The target is the flagellar assembly factor FliW from an Armatimonadota bacterium.

Target sequence: MRVETTRFGPLEIEEATVLYLDRGLLGFGQYHRYVLLQSDENSPFRWLQCLDEPSLAFVVADPLQWFPDYTVHLSDADAAELELTGPDDAGICVVVTLPSRLEEMTANLLGPIIINVRTRRAAQVVLDDPRYHTRHPLVSGAPQRVPSAA

Starting minibinder sequence: MSEAEKELKEFLATVSSLSEEAKKYIIEAYREGKLGITDKIVKKFLSNPLKREILILWLDQKFFEHNN

In silico complex, binder last:
Amino acid sequence: MRVETTRFGPLEIEEATVLYLDRGLLGFGQYHRYVLLQSDENSPFRWLQCLDEPSLAFVVADPLQWFPDYTVHLSDADAAELELTGPDDAGICVVVTLPSRLEEMTANLLGPIIINVRTRRAAQVVLDDPRYHTRHPLVSGAPQRVPSAA
Amino acid sequence: MSEAEKELKEFLATVSSLSEEAKKYIIEAYREGKLGITDKIVKKFLSNPLKREILILWLDQKFFEHNN
Repeated sequence: MRVETTRFGPLEIEEATVLYLDRGLLGFGQYHRYVLLQSDENSPFRWLQCLDEPSLAFVVADPLQWFPDYTVHLSDADAAELELTGPDDAGICVVVTLPSRLEEMTANLLGPIIINVRTRRAAQVVLDDPRYHTRHPLVSGAPQRVPSAA
Repeated sequence: MSEAEKELKEFLATVSSLSEEAKKYIIEAYREGKLGITDKIVKKFLSNPLKREILILWLDQKFFEHNN
């Protein structure tokens, strides 16, 4: 199928690769059809491209690349909505925010995108785990500052 | 040419996902003190593979914004 994208121009994709988000992404609930695009096989980043709005795309990443202890415990309701039967059924990615300053690049670990790899149904879910927030730095540490010793 | 500029040029030469036009833009921005690409930033982000990938993604985005 043909997909128009602002970033990559027109693309041909296989219909079997389309992801279906019934609830959409937070703030973008009207858009339901997406595809994952990879421009470099060695890149830890992919683009989640909307099929119905060419200018709408999100940078996503595998959170385990930067946060090896990252653990997702889905609610029974979220697992049922996605028809998940176990951890082998699910792919996980997180939205990455590209800020004006390179060092401020962050990942949303609170709201991962969970993908049923068999059905290609997906959802952005909100975790109930106090370790996770919407802006985890990909670059360890803030810009250098002198901490107060007192 | 500074050591940081030499390192940046050598790195960009290895990045096939960036166009030659993008690489030229990045080097010019570095020389002009634009985009926040300081010597400290270059040394920090070239220090390991994951930081290099963060830098590539961010630079590609800045070139995209420049052209759009």

All structures and outcomes here are computed predictions, and none has been tested by experiment.

The first mutant carries K44->L in helix 3 of the binder and ranks about the same as the starting design. The lysine forms a salt bridge with target E103, whereas the leucine finds no lasting partner. The salt bridge therefore seems to contribute little, as is common for ion pairs that compete with water. The substitution is not kept.

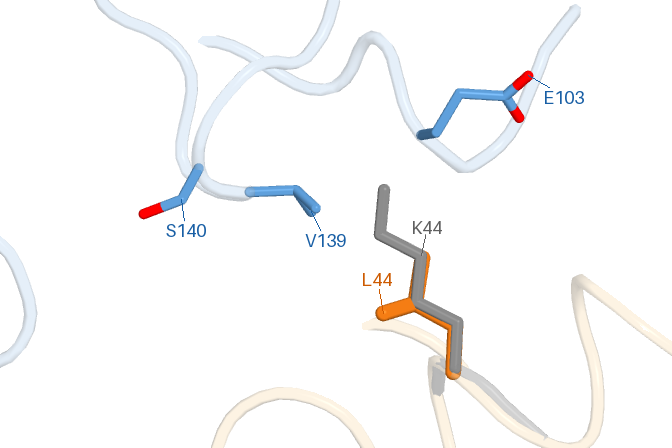
Binder K44->L near target E103, V139 and S140, with the old side chain in gray, the new one in orange and target residues in blue. Throughout, dashed lines are the polar contacts of just the one model drawn; the text counts only contacts that most of the models share.

With L55->A, in binder helix 4, computed binding goes down. Both side chains only graze target L102, so the direct contact does not explain the loss. Nearby, binder W58 and K62 gain contacts with target R101 and P99, respectively, while binder L57 loses target M105. The leucine may help to position its neighbours, and it stays.

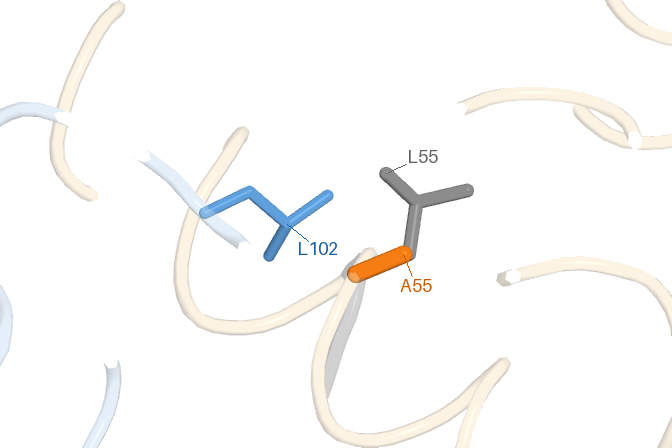
Binder L55->A beside target L102.

Further along helix 4, the F64->L mutant ranks far worse than the starting design. Phenylalanine lies against both T6 and R7 in a target loop, but leucine reaches only R7. A broad, flat ring probably covers this patch in a way that a smaller aliphatic group cannot, and F64 is retained.

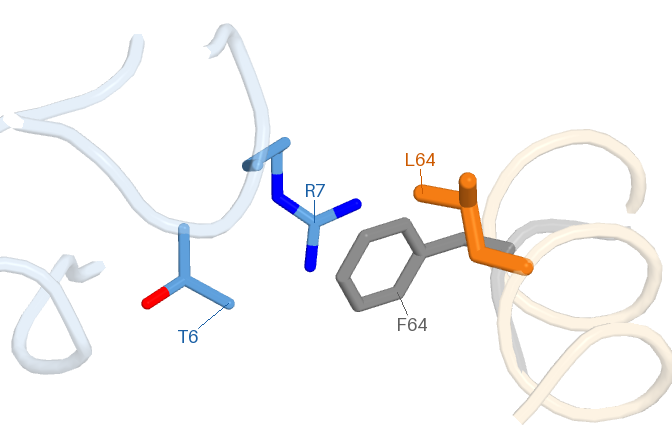
Binder F64->L with target T6 and R7.

The substitution I41->L in binder helix 3 is predicted to boost binding. Isoleucine rests against target E103, and leucine keeps that contact while adding the neighbouring L102. The two side chains are isomers, so the gain probably comes from shape: branching one carbon further from the backbone puts nonpolar bulk within reach of the target leucine. This mutant becomes the best design so far.

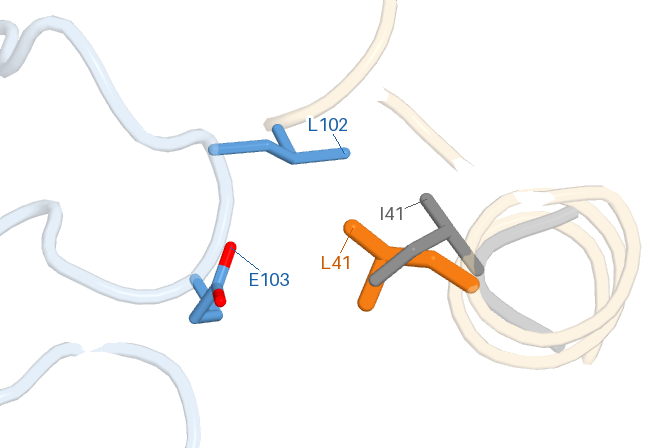
Binder I41->L next to target L102 and E103.

The same exchange in binder helix 4, I54->L, ranks worse than the best design so far. Isoleucine sits in a hydrophobic patch formed by target F45, M105 and L138. Leucine touches all of these and target W66 as well, and binder E53 no longer lies close to the like charge of target D40. These changes look favorable and do not account for the result. The substitution is dropped.

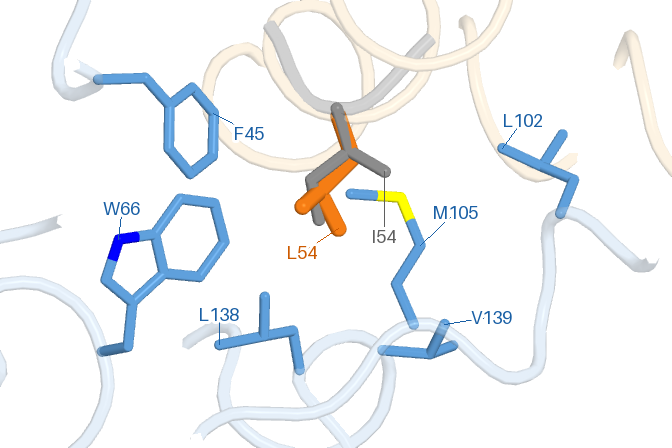
Binder I54->L among target F45, W66, L102, M105, L138 and V139.

Back in helix 3, L41->R lowers computed binding. Arginine trades the leucine's packing against target L102 and E103 for a salt bridge with E103. Binder W58 gains a hydrogen bond to the backbone of target S100 but loses target M105, and binder I54 loses target L138. The new polar interactions apparently fail to repay the lost nonpolar contact, and L41 remains.

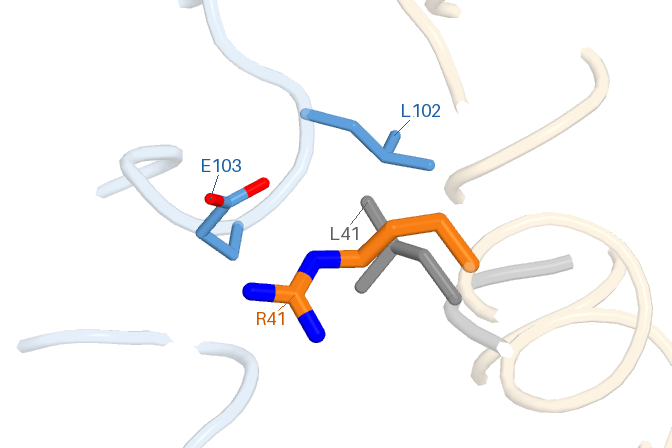
Binder L41->R with target L102 and E103.

The I54->M mutant, altered in helix 4, ranks better. Methionine preserves the contacts with target F45, M105 and L138 and extends to W66. Binder L50 also picks up target P44, although binder I37 and L55 let go of target L102. Leucine at position 54 reaches the same partners and ranks worse, so touching W66 is not a sufficient explanation. More plausibly, the flexible, unbranched methionine fits the patch with less strain. It joins L41 in the best design so far.

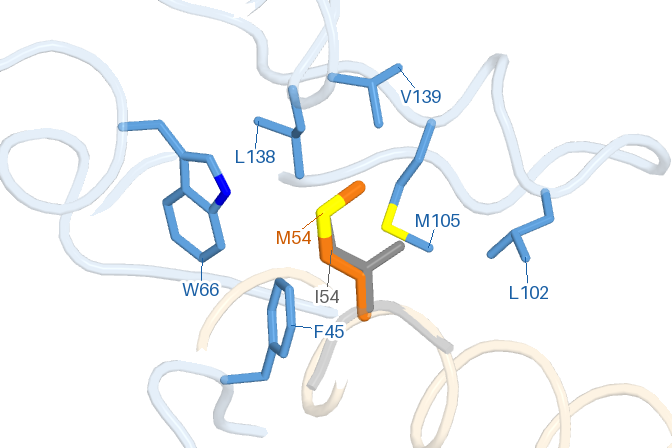
Binder I54->M among target F45, W66, L102, M105, L138 and V139.

Computed binding is essentially unchanged by K40->R in binder helix 3. Neither side chain makes a persistent contact with the target, and both are positively charged, so there is presumably little for the interface to register. The lysine stays.

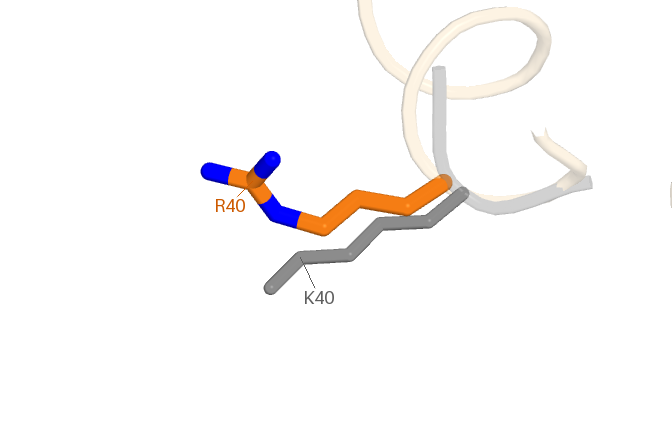
Binder K40->R, with no target residue close enough to be drawn.

In helix 4, E53->H leaves the ranking about where it is. Glutamate touches target S43 and P44 and lies near the like-charged D40. Histidine removes that pairing, hydrogen bonds to the backbone of target N42 and lies along the stretch from N42 to F45. Binder L50 and K51 also gain target P143 and A142, respectively. The added contacts bring no clear predicted benefit, for reasons the model leaves open, and the substitution is not adopted.

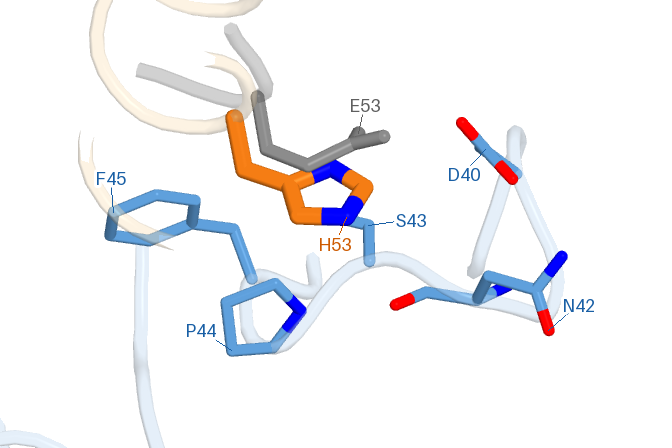
Binder E53->H beside target D40, N42, S43, P44 and F45.

S17->G, in a binder loop, is predicted to diminish binding. Serine only brushes target S39 and D40, and glycine gives up even that. Elsewhere, binder L41 loses target E103 while binder L55 regains target L102. So light a contact hardly explains the decline, though the greater backbone freedom of glycine may loosen the loop and shift the helices. The serine is kept.

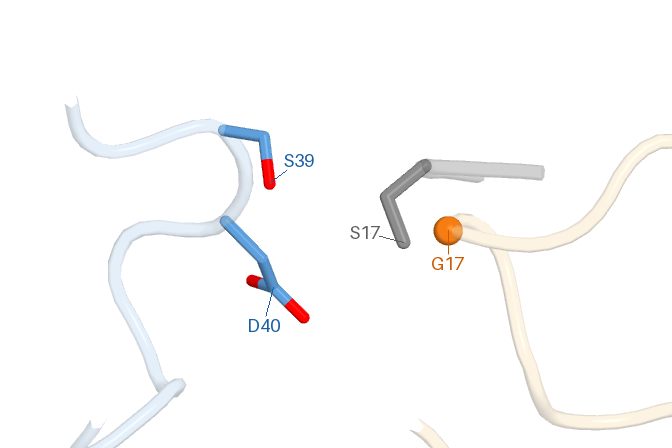
Binder S17->G near target S39 and D40.

With M54->R in helix 4, computed binding falls steeply. Arginine still touches target F45, W66, M105 and L138, and even adds a hydrogen bond to the backbone of target L102. Binder D60 gains a salt bridge with target R7, while binder L41 and F45 lose target E103 and V139, respectively. The likely cost is that of stripping water from a charged group and placing it among hydrophobic side chains. Methionine remains in the design.

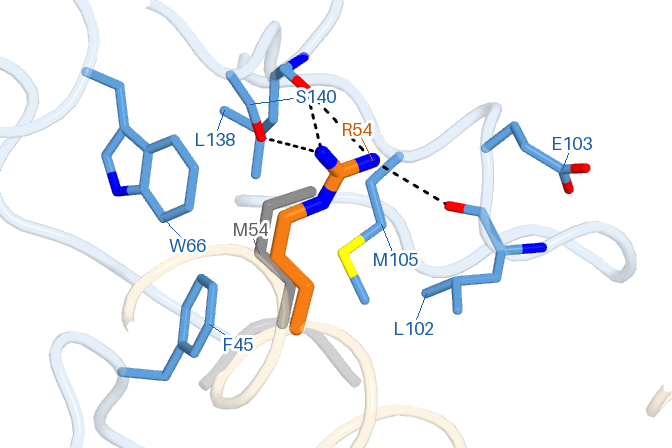
Binder M54->R amid target F45, W66, L102, M105 and L138.

The K44->F mutant, changed in helix 3, ranks better. In the best design so far the lysine no longer has a stable partner, whereas phenylalanine lies along V139, G141, A142 and P143 in the target's C-terminal loop. Binder K40 now meets target P143, and the backbone of binder G36 hydrogen bonds to target R145. Binder L41 also reaches R145, while losing target L102. The ring seems to give this loop a surface to settle on, which leucine, tried in the starting design, does not provide. F44 is carried forward with L41 and M54.

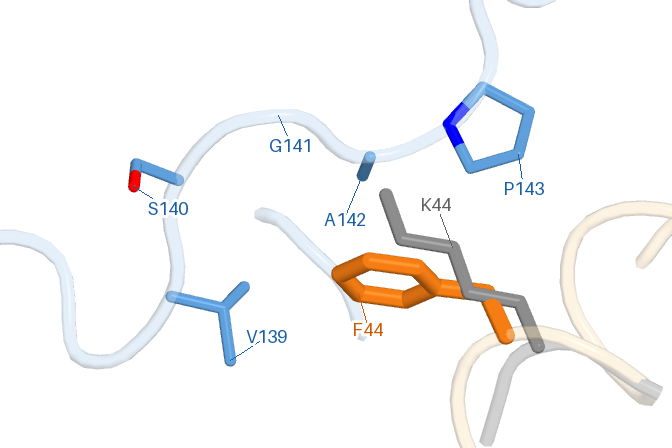
Binder K44->F alongside target V139, S140, G141, A142 and P143.

A large drop in predicted binding follows L55->Y in helix 4. Tyrosine contacts target L102 just as leucine does, but its surroundings change. Although binder M54 recovers a contact with target W66, binder L41 parts from target E103, binder K51 from target V139, and binder W58 from its hydrogen bond to target S100. Since alanine also ranks worse here, the position seems to need a medium-sized side chain that supports its neighbours without crowding them. L55 is retained.

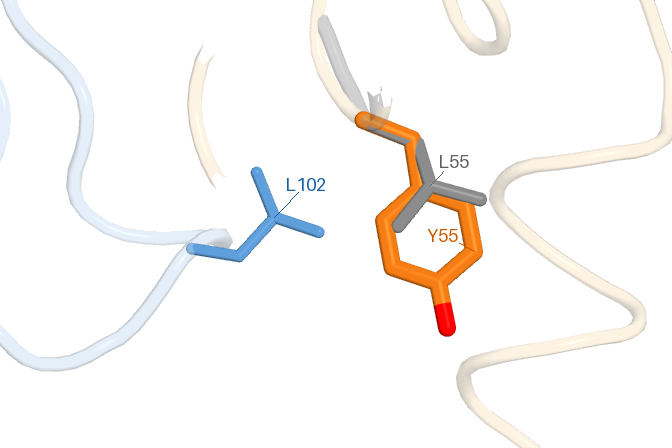
Binder L55->Y beside target L102.

Computed binding goes down with W58->E, also in helix 4. Tryptophan hydrogen bonds to the target backbone at P99 and S100 and leans on S100 and L102. Glutamate keeps only the L102 contact, and binder L57 shifts from target W47 to M105. The indole offers a broad face and an NH donor, and a carboxylate has neither, which probably explains the loss. The tryptophan stays.

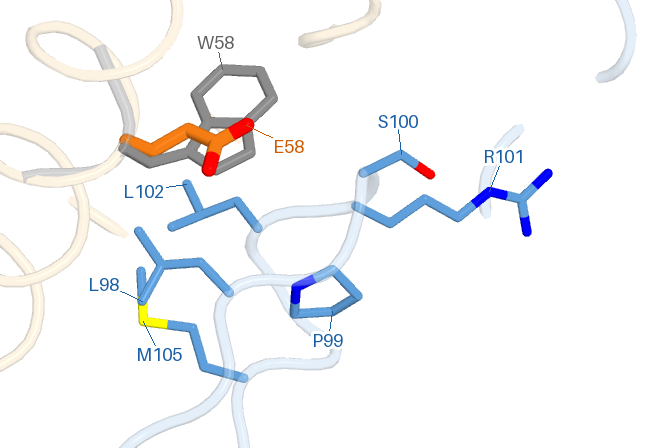
Binder W58->E with target L98, P99, S100, R101, L102 and M105.

The F64->W mutant ranks about level with the best design so far. From the end of helix 4, tryptophan covers target T6 and R7 as phenylalanine does, although binder L57 loses target W47 and V59. Set beside the large loss with leucine, this suggests that an aromatic ring matters here and that a bigger one adds little. The design keeps F64.

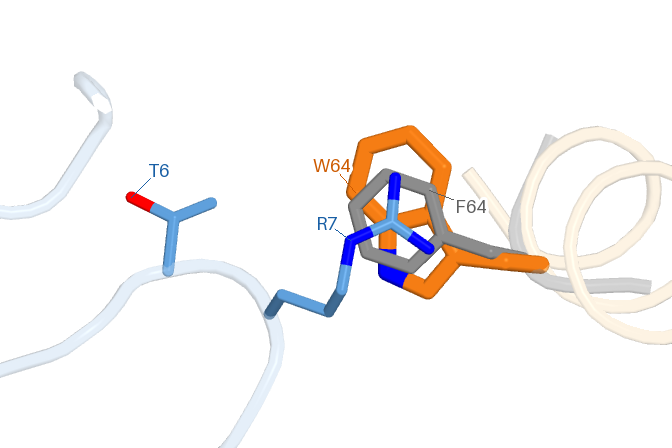
Binder F64->W with target T6 and R7.

L41->V in helix 3 is predicted to diminish binding greatly. Leucine contacts target E103 and R145, whereas the shorter valine merely skims target L102 and P143. The hydrogen bond from binder G36 to target R145 disappears, as do those from binder W58 and K62 to target S100, though W58 gains target M105. Valine and isoleucine both branch next to the backbone and both trail leucine, which suggests a need for nonpolar bulk further out. L41 stays in place.

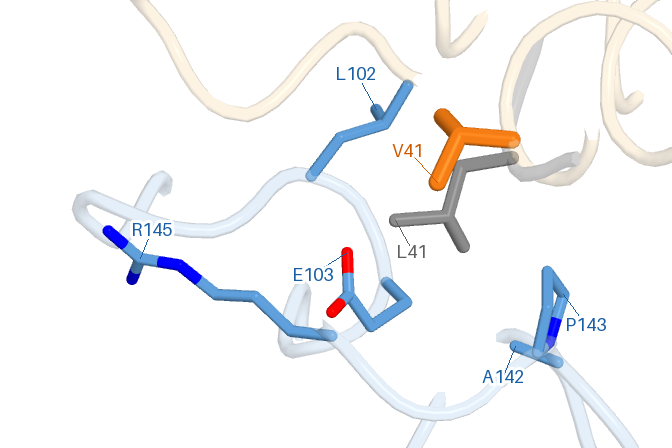
Binder L41->V near target L102, E103, A142, P143 and R145.

The mutant with K51->I in helix 4 ranks far worse. Lysine lies against target V139, while isoleucine leaves it and makes only a glancing contact with target W66. Binder M54 and L57 gain hydrophobic contacts, but binder F44 loses target G141, and binder W58 and K62 lose their hydrogen bonds to target S100. The long, flexible lysine may supply a reach that a branched side chain lacks, while leaving its charge in water. It is retained.

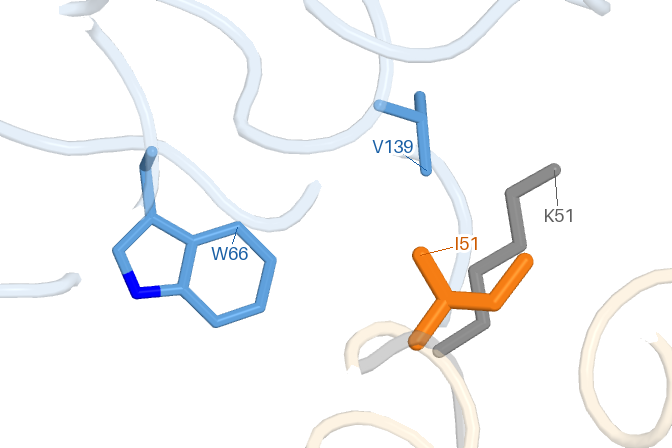
Binder K51->I with target W66 and V139.

Reversing a charge in helix 4 with E53->K makes no appreciable difference to computed binding. Glutamate touches target P44 and sits near the negative D40. Lysine forms a salt bridge with D40 and contacts target N42, S43 and P44. With glutamate, histidine and lysine ranking alike, charge seems to matter little here, perhaps because water screens it. E53 is left as it is.

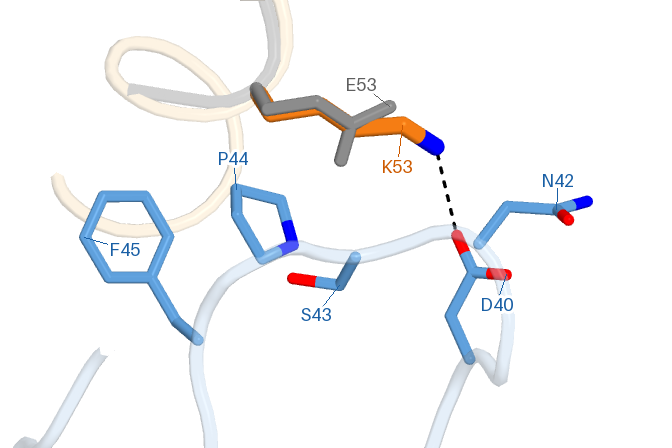
Binder E53->K beside target D40, N42, S43, P44 and F45.

The best design overall combines I41->L, K44->F and I54->M. It ranks far better than the starting design, and its interface is predicted with confidence.

Final sequence: MSEAEKELKEFLATVSSLSEEAKKYIIEAYREGKLGITDKLVKFFLSNPLKREMLILWLDQKFFEHNN

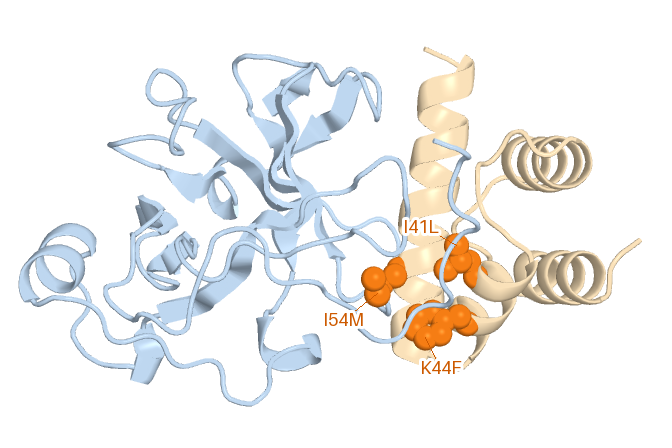
The whole final complex, with the target in pale blue, the binder in pale orange and the side chains that differ from the start as orange spheres.

Against FliW, the predictions favor a binder that presents well-fitted nonpolar side chains from helices 3 and 4. On helix 4, they prefer a flexible methionine at position 54, facing target F45, M105, L138 and V139. They also favor tryptophan at 58 for the target loop from P99 to L102, an aromatic ring at 64 for target T6 and R7, and leucine at 55 and lysine at 51 in support. On helix 3, leucine at 41 and phenylalanine at 44 are preferred, together engaging target E103 and the loop from V139 to R145. Binder F45, L50, L57, Q61 and K62 also line the modelled interface, but their preferences are untested.

The predictions disfavor arginine at binder positions 41 and 54, glutamate at 58 and glycine at 17. Hydrophobicity alone is not enough, since valine at 41, isoleucine at 51, leucine at 54 or 64, and alanine or tyrosine at 55 all lower computed binding. Salt bridges to target D40 or E103 bring no evident advantage. Every predicted gain comes instead from a nonpolar side chain whose length and shape appear to suit the surface it meets.